# Editing a minibinder against queuine tRNA-ribosyltransferase

The target is queuine tRNA-ribosyltransferase from a Nitrososphaerales archaeon.

Target sequence: MLDYVFGAGVSQALEGREVSIECSKKTGRIKHIYVDGKILATLRPDGGLALTLHGARALLNSKAFRENCVIVSEEAEEAARAGKSIFAKHVIKAGRRIRPGSEVAVLNKRGELLAVGKAVLSAKMMKVFECGVAVKVRTGNA

Starting binder sequence: NYEEVIRAILRRLQVLYRLLKRAQERGDYEGVDEVLDMIAEVFEVLDDFIEENGFDDEDIERLKELYREMMQ

Predicted starting complex, target first:
Amino acid sequence: MLDYVFGAGVSQALEGREVSIECSKKTGRIKHIYVDGKILATLRPDGGLALTLHGARALLNSKAFRENCVIVSEEAEEAARAGKSIFAKHVIKAGRRIRPGSEVAVLNKRGELLAVGKAVLSAKMMKVFECGVAVKVRTGNA
Amino acid sequence: NYEEVIRAILRRLQVLYRLLKRAQERGDYEGVDEVLDMIAEVFEVLDDFIEENGFDDEDIERLKELYREMMQ
């Protein structure tokens, strides 16, 4: 499922770690994904995954996961950590898998995790439109 | 052609950005969150339309012109 959502090879980040899946008892659908006893992700109603900061840190060990990441300028770093949304003008680089509604990790130039959230713009549109909200941050890494 | 469809999509974005601004001014955090989700849905439609119609570099430049014209 992780490779389906985030791209081929992303699940390799979890090799050797304790991974478990909690499913709904009534429907059998995935509800939570755990790594090392903590929630990595929760299934969204739309079929996507909502990452925790813990989950994003785990997946960042995979180079393939970088296609789901947004790198922002230093000007946006404090705001991202505070849980504020990211504007397109502050996006330096956007992973090619990102579409509107995609779950994304927000990084600084050094590759440090700043936040997790939901893309408003695709990677292509972040380059085309240098204004407006690019990522609706859900959780900042204060 | 695609310009009529693009203009319709952008008109919907105009309305949503107006609502976003009003929600931000009122400090309505739930409203901001809801409107941003609606904006993302409209951009999903735009992205799908671009892909379905195989936009080239000229088409993208025209889209940027329309966006600037309509969205400020």

All structures and binding changes described here are computational predictions, not experimental observations.

1. The binder's Tyr17 grazes target Gly132, while its Asp47 rests on target Pro100 and hydrogen-bonds to Ser122. Does changing Tyr17 to Phe and Asp47 to Glu strengthen the binder's hold? No, predicted binding gets weaker. The mutant cannot be placed reliably on the target, so contacts cannot tell us which edit is responsible.

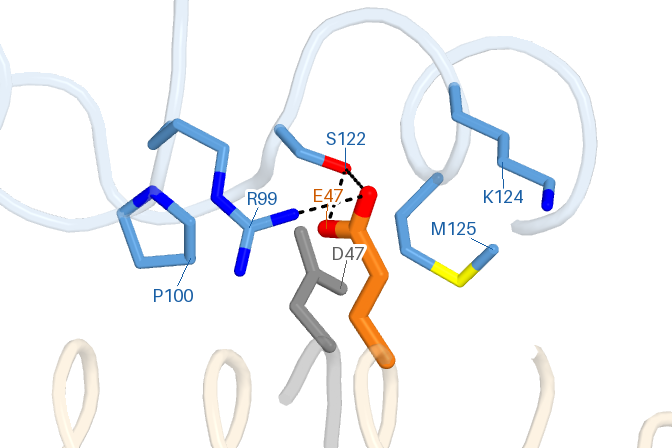
Asp47 to Glu near target Pro100 and Ser122, with the old side chain gray, the new one orange and target residues blue. The close-ups each come from a single predicted structure, whose polar contacts are dashed; the text goes by what most predictions agree on, which may be fewer bonds.

2. Binder Leu36 lies against target Val133 and Lys136, and binder Ile60 against target Lys124. Would you call Leu36 to Val with Ile60 to Thr a gain or a loss? Seemingly a loss, by prediction. Both edits trim hydrophobic side chains, which may cost packing, but again there is no dependable structure to inspect.

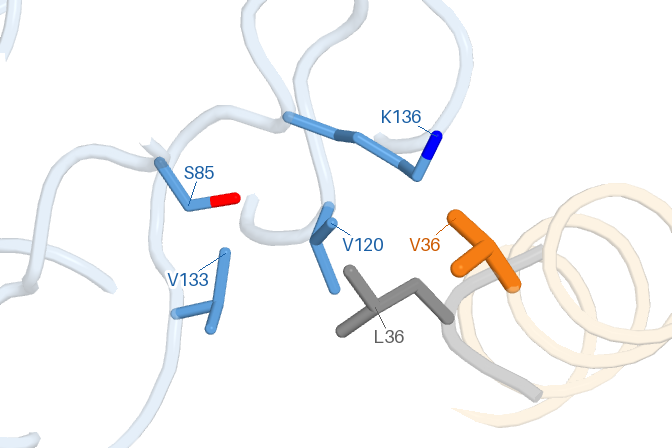
Leu36 to Val near target Val133 and Lys136.

3. Binder Phe43 sits among target Pro100, Val120, Leu121 and Phe129. Does the Phe43 to Asn mutant bind less well than the starting design? No, it is predicted to bind far better, and it becomes the best design so far. Asn43 keeps the Pro100 and Leu121 contacts and hydrogen-bonds to the Val120 backbone. Binder Tyr17 also settles onto target Gly132 and bonds to the Val133 backbone. The compact amide probably satisfies a backbone group that the ring could not.

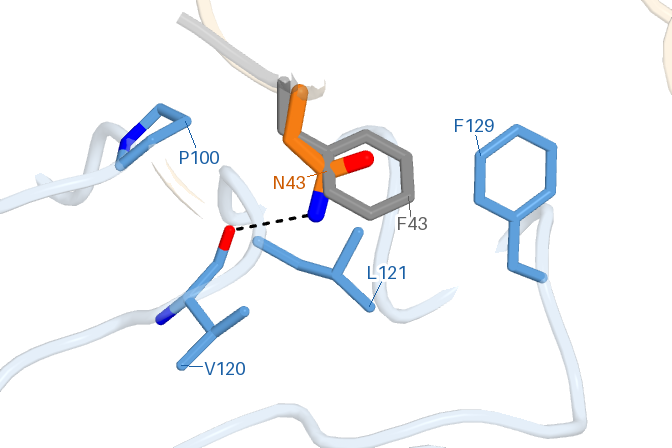
Phe43 to Asn among target Pro100, Val120, Leu121 and Phe129.

4. Binder Ala40 touches target Val120, and binder Lys64 touches target Val128. Do Ala40 to Ile and Lys64 to Arg tighten the grip? Yes, modelled binding strengthens, and both edits carry forward. Ile40 spans target Pro100, Lys118 and Val120, while Arg64 stays on Val128. Broader packing may help, though neither edit is tested alone.

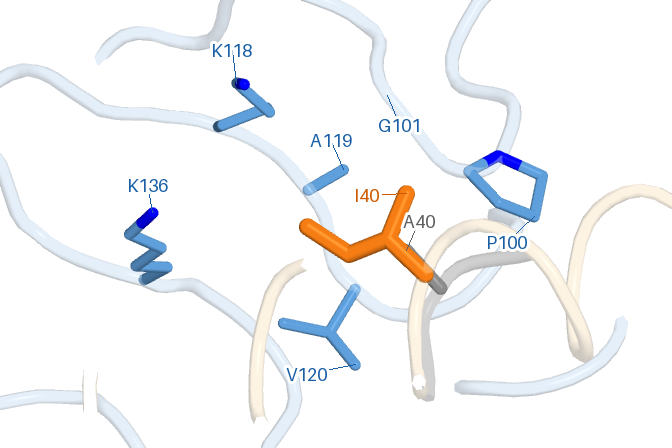
Ala40 to Ile near target Pro100, Lys118 and Val120.

5. Binder Ile50 skims target Lys124 and Met125; binder Tyr67 contacts target Phe129 and Cys131, hydrogen-bonding to the latter's backbone. Is Ile50 to Val with Tyr67 to Asn a gain or a loss, in your view? Seemingly a wash in the prediction, so neither is kept. Val50 meets Met125 and Asn67 retains only Phe129. New contacts, including a hydrogen bond from binder Asp47 to target Ser122, may offset the losses.

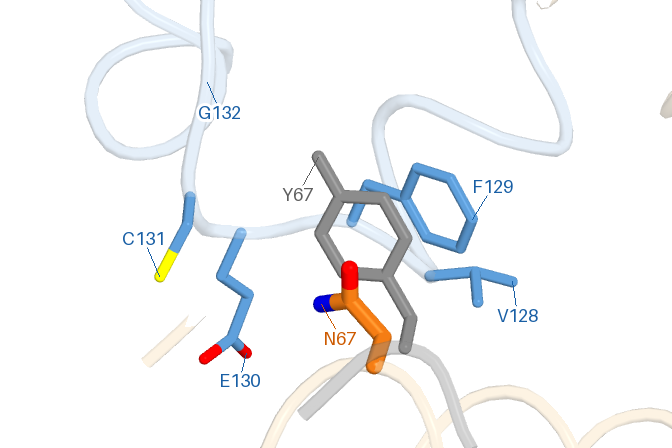
Tyr67 to Asn near target Phe129 and Cys131.

6. Binder Glu58, on the third helix, has no lasting contact with the target. Does the Glu58 to Ala mutant bind less well than the best design so far? No, it is expected to bind about as well, and is set aside. Alanine makes no lasting contact either, which likely explains the indifference.

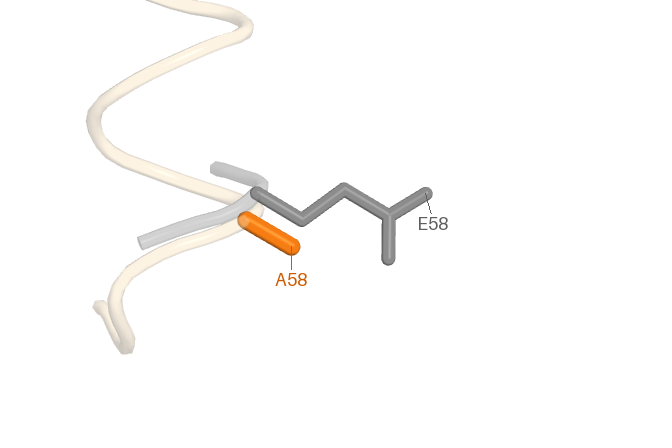
Glu58 to Ala, with no target residue near enough to draw.

7. Binder Leu46 leans on target Met125 and Phe129. Does Leu46 to Val strengthen the hold? No, computed binding weakens. Valine keeps Met125 but loses Phe129, suggesting that it is too short to bridge these two hydrophobic side chains.

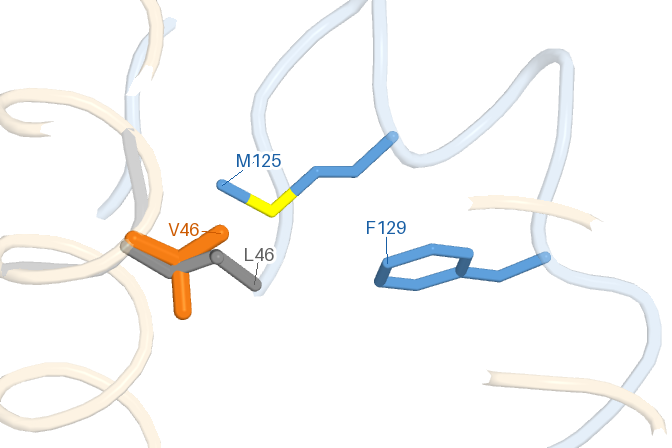
Leu46 to Val beside target Met125 and Phe129.

8. Gln72, at the binder's end, just brushes target Cys131. Would you judge Gln72 to Glu a gain or a loss? Seemingly neither, as modelled, so glutamine stays. The new negative charge lies near target Glu130, but a flexible chain end can perhaps accommodate the repulsion.

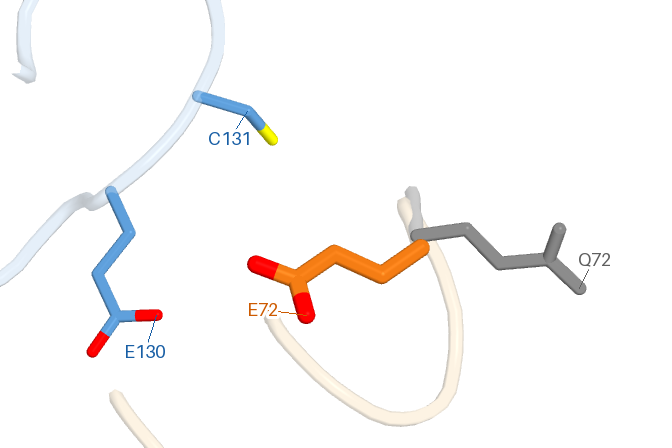
Gln72 to Glu near target Glu130 and Cys131.

9. Binder Ile40 covers target Pro100, Lys118 and Val120, and binder Glu44 also touches Pro100. Does the mutant with Ile40 to Ala and Glu44 to Phe bind less well? No, predicted binding is about the same, and the pair is not adopted. Ala40 reaches only Val120, while Phe44 lies on target Arg99 and Pro100. Packing gained at one position may replace packing lost at the other.

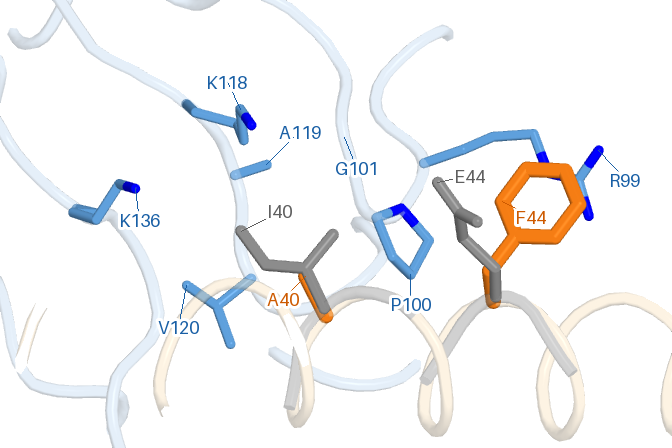
Ile40 to Ala and Glu44 to Phe near target Arg99, Pro100 and Val120.

10. Binder Asp37 forms salt bridges with target Lys118 and Lys136; binder Asp47 forms one with target Arg99 and touches Pro100 and Met125. Do Asp37 to Val and Asp47 to Leu strengthen binding? No, it is predicted to be far weaker. Val37 loses steady contact, and Leu47 simply rests against target Arg99 and Ser122. Removing the acidic partners of these positive residues is the likely cost, though we cannot divide it between the edits.

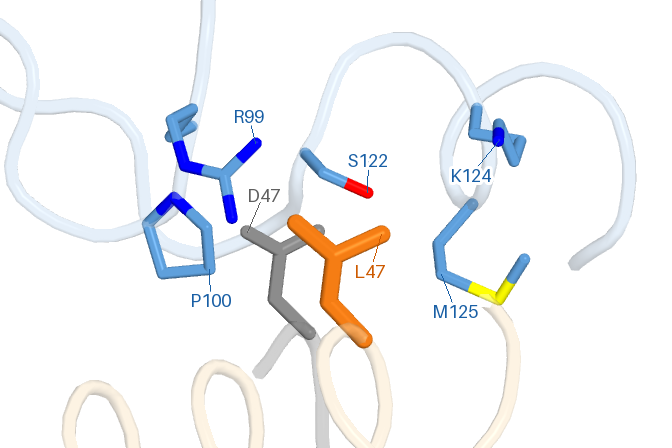
Asp47 to Leu near target Arg99, Pro100 and Ser122.

11. Binder Asp33 makes a salt bridge with target Lys136, and binder Glu44 lies on target Pro100. Do you take Asp33 to Ser with Glu44 to Ala for a gain or a loss? Seemingly a gain in predicted binding, and this mutant is now the best design so far. Ser33 hydrogen-bonds to Lys136, while Ala44 hardly reaches Pro100. The contacts do not clearly explain the improvement.

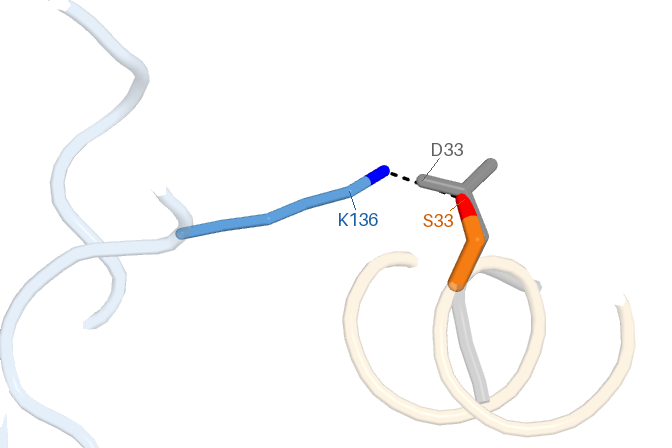
Asp33 to Ser beside target Lys136.

12. Binder Ile60 now touches target Val128, and binder Tyr67 still engages target Phe129 and Cys131. Does the mutant with Ile60 to Leu and Tyr67 to Asn bind less well? No, it is computed to bind better, and both edits are kept. Leu60 only skims target Lys124 and Val128, and Asn67 retains Phe129. Elsewhere, binder Ile50 and Leu63 meet target Met125 and Val128 respectively, and binder Arg64 hydrogen-bonds to the target's Lys127 backbone. The benefit may come through these neighbours; Asn67 brings no net gain when paired with Val50 in mutant 5.

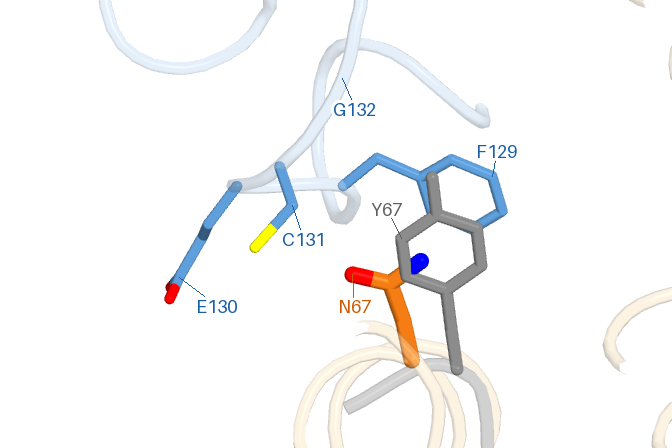
Tyr67 to Asn near target Phe129, Glu130 and Cys131.

13. Binder Ile40 contacts target Pro100, Lys118 and Val120, while binder Asp48 grazes target Arg99. Do Ile40 to Val and Asp48 to Met firm up the hold? No, modelled binding stays roughly where it was, and neither carries forward. Val40 keeps Pro100 and Val120, which may be enough, and Met48 finds no stable partner.

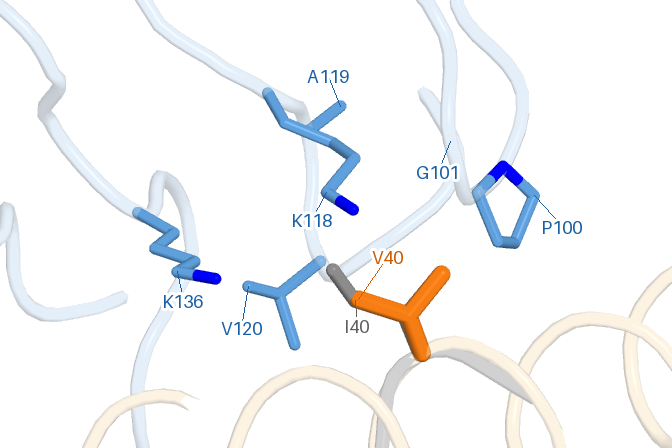
Ile40 to Val near target Pro100, Lys118 and Val120.

14. Binder Ser33 hydrogen-bonds to target Lys136, and binder Asn67 rests on target Phe129. Is Ser33 to Asp with Asn67 to Pro a gain or a loss, would you say? Seemingly a loss, as computed. Asp33 restores the salt bridge, but Pro67 lets go of Phe129. Proline lacks the backbone hydrogen that helices rely on and may distort the third helix, although either edit could contribute.

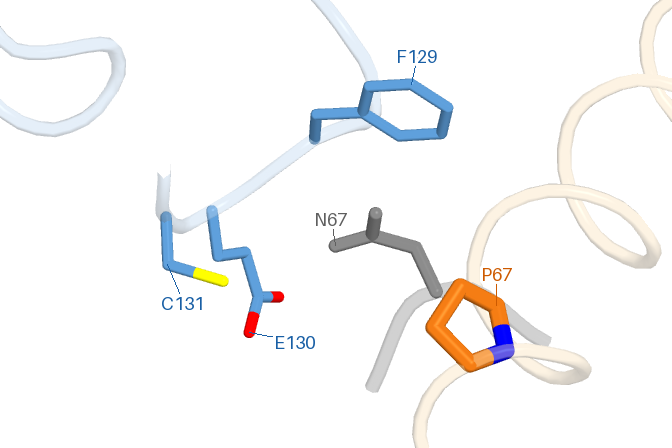
Asn67 to Pro near target Phe129 and Cys131.

15. Binder Asn43 touches target Pro100 and Met125 and hydrogen-bonds to the Val120 backbone. Does the Asn43 to His mutant bind less well than the best design so far? Yes, less well, according to the prediction. His43 lies against target Pro100, Leu121 and Phe129, much like the original phenylalanine, and the backbone bond disappears. That bond appears more valuable here than a ring's packing.

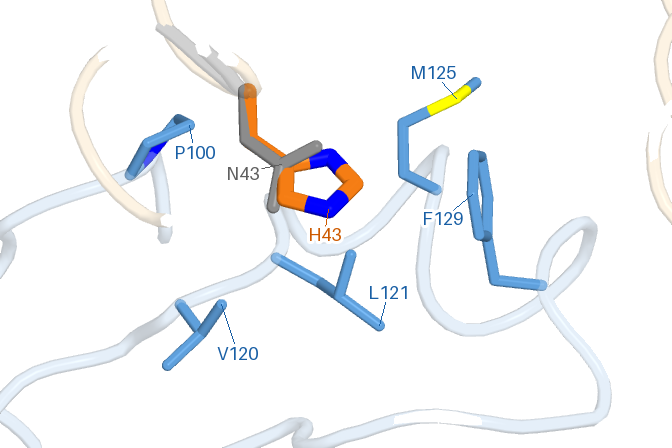
Asn43 to His among target Pro100, Val120, Leu121 and Phe129.

16. Binder Ile39 makes only glancing contact with target Val120, as binder Leu60 does with target Lys124 and Val128. Do Ile39 to Leu and Leu60 to Arg strengthen the grip? No, predicted binding gets far weaker. Leu39 remains marginal, Arg60 lies on Val128, and binder Asp37 loses its salt bridge to target Lys118. That loss, or a positive charge near Lys124, may contribute, but the contacts do not fully explain so large a drop.

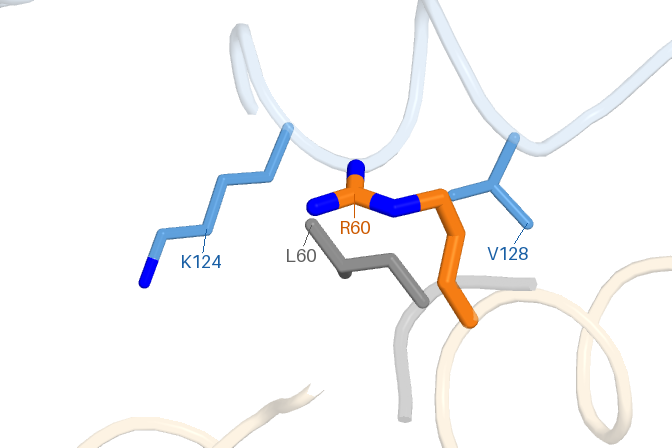
Leu60 to Arg near target Lys124 and Val128.

17. Binder Leu46 contacts target Met125 and Phe129, and binder Leu63 contacts target Val128 and Phe129. Would you count Leu46 to Tyr with Leu63 to Ile as a gain or a loss? Seemingly a loss in modelled binding. Tyr46 keeps both partners, but Ile63 loses Val128. Binder Arg64 also loses its bond to target Lys127, and binder Arg68 its salt bridge to target Glu130, suggesting that the new shapes unsettle the third helix.

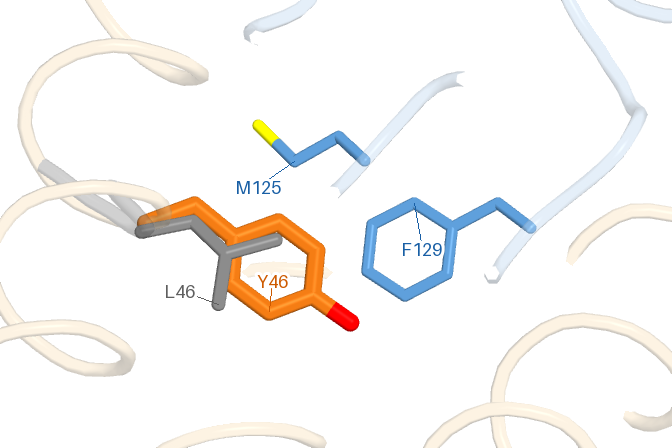
Leu46 to Tyr beside target Met125 and Phe129.

The best design overall is mutant 12, predicted to bind far better than the start. It carries Asp33 to Ser, Ala40 to Ile, Phe43 to Asn, Glu44 to Ala, Ile60 to Leu, Lys64 to Arg and Tyr67 to Asn.

Final binder sequence: NYEEVIRAILRRLQVLYRLLKRAQERGDYEGVSEVLDMIIEVNAVLDDFIEENGFDDEDLERLRELNREMMQ

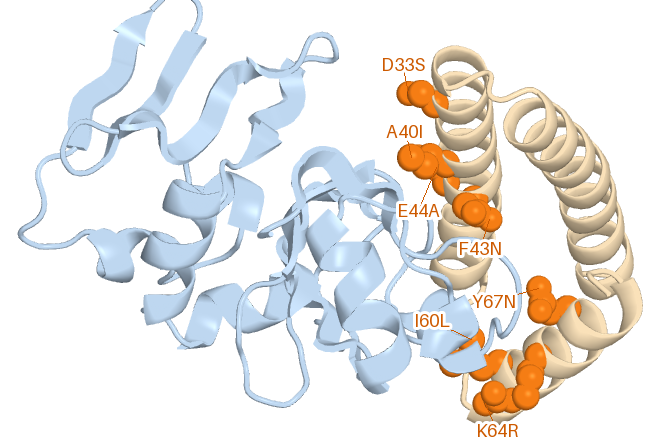
The final complex, with the target pale blue, the binder pale orange and side chains that differ from the start as orange spheres.

So what does this target want from a binder? The predictions most clearly favor asparagine at binder position 43, bonding to the target's Val120 backbone, over phenylalanine or histidine. They also favor leucine over the shorter valine at 46, bridging target Met125 and Phe129. Binder Leu36, Ile40 and Leu63 extend the hydrophobic contact, with some latitude at 40, while Tyr17 and Arg64 add hydrogen bonds to the target backbone.

On the less certain evidence of paired edits, the predictions favor aspartate at binder 37 facing target Lys118 and Lys136, aspartate at 47 facing target Arg99, and small residues at 33 and 44. They disfavor combinations that make both aspartates hydrophobic or bring in tyrosine at 46, arginine at 60 or proline at 67.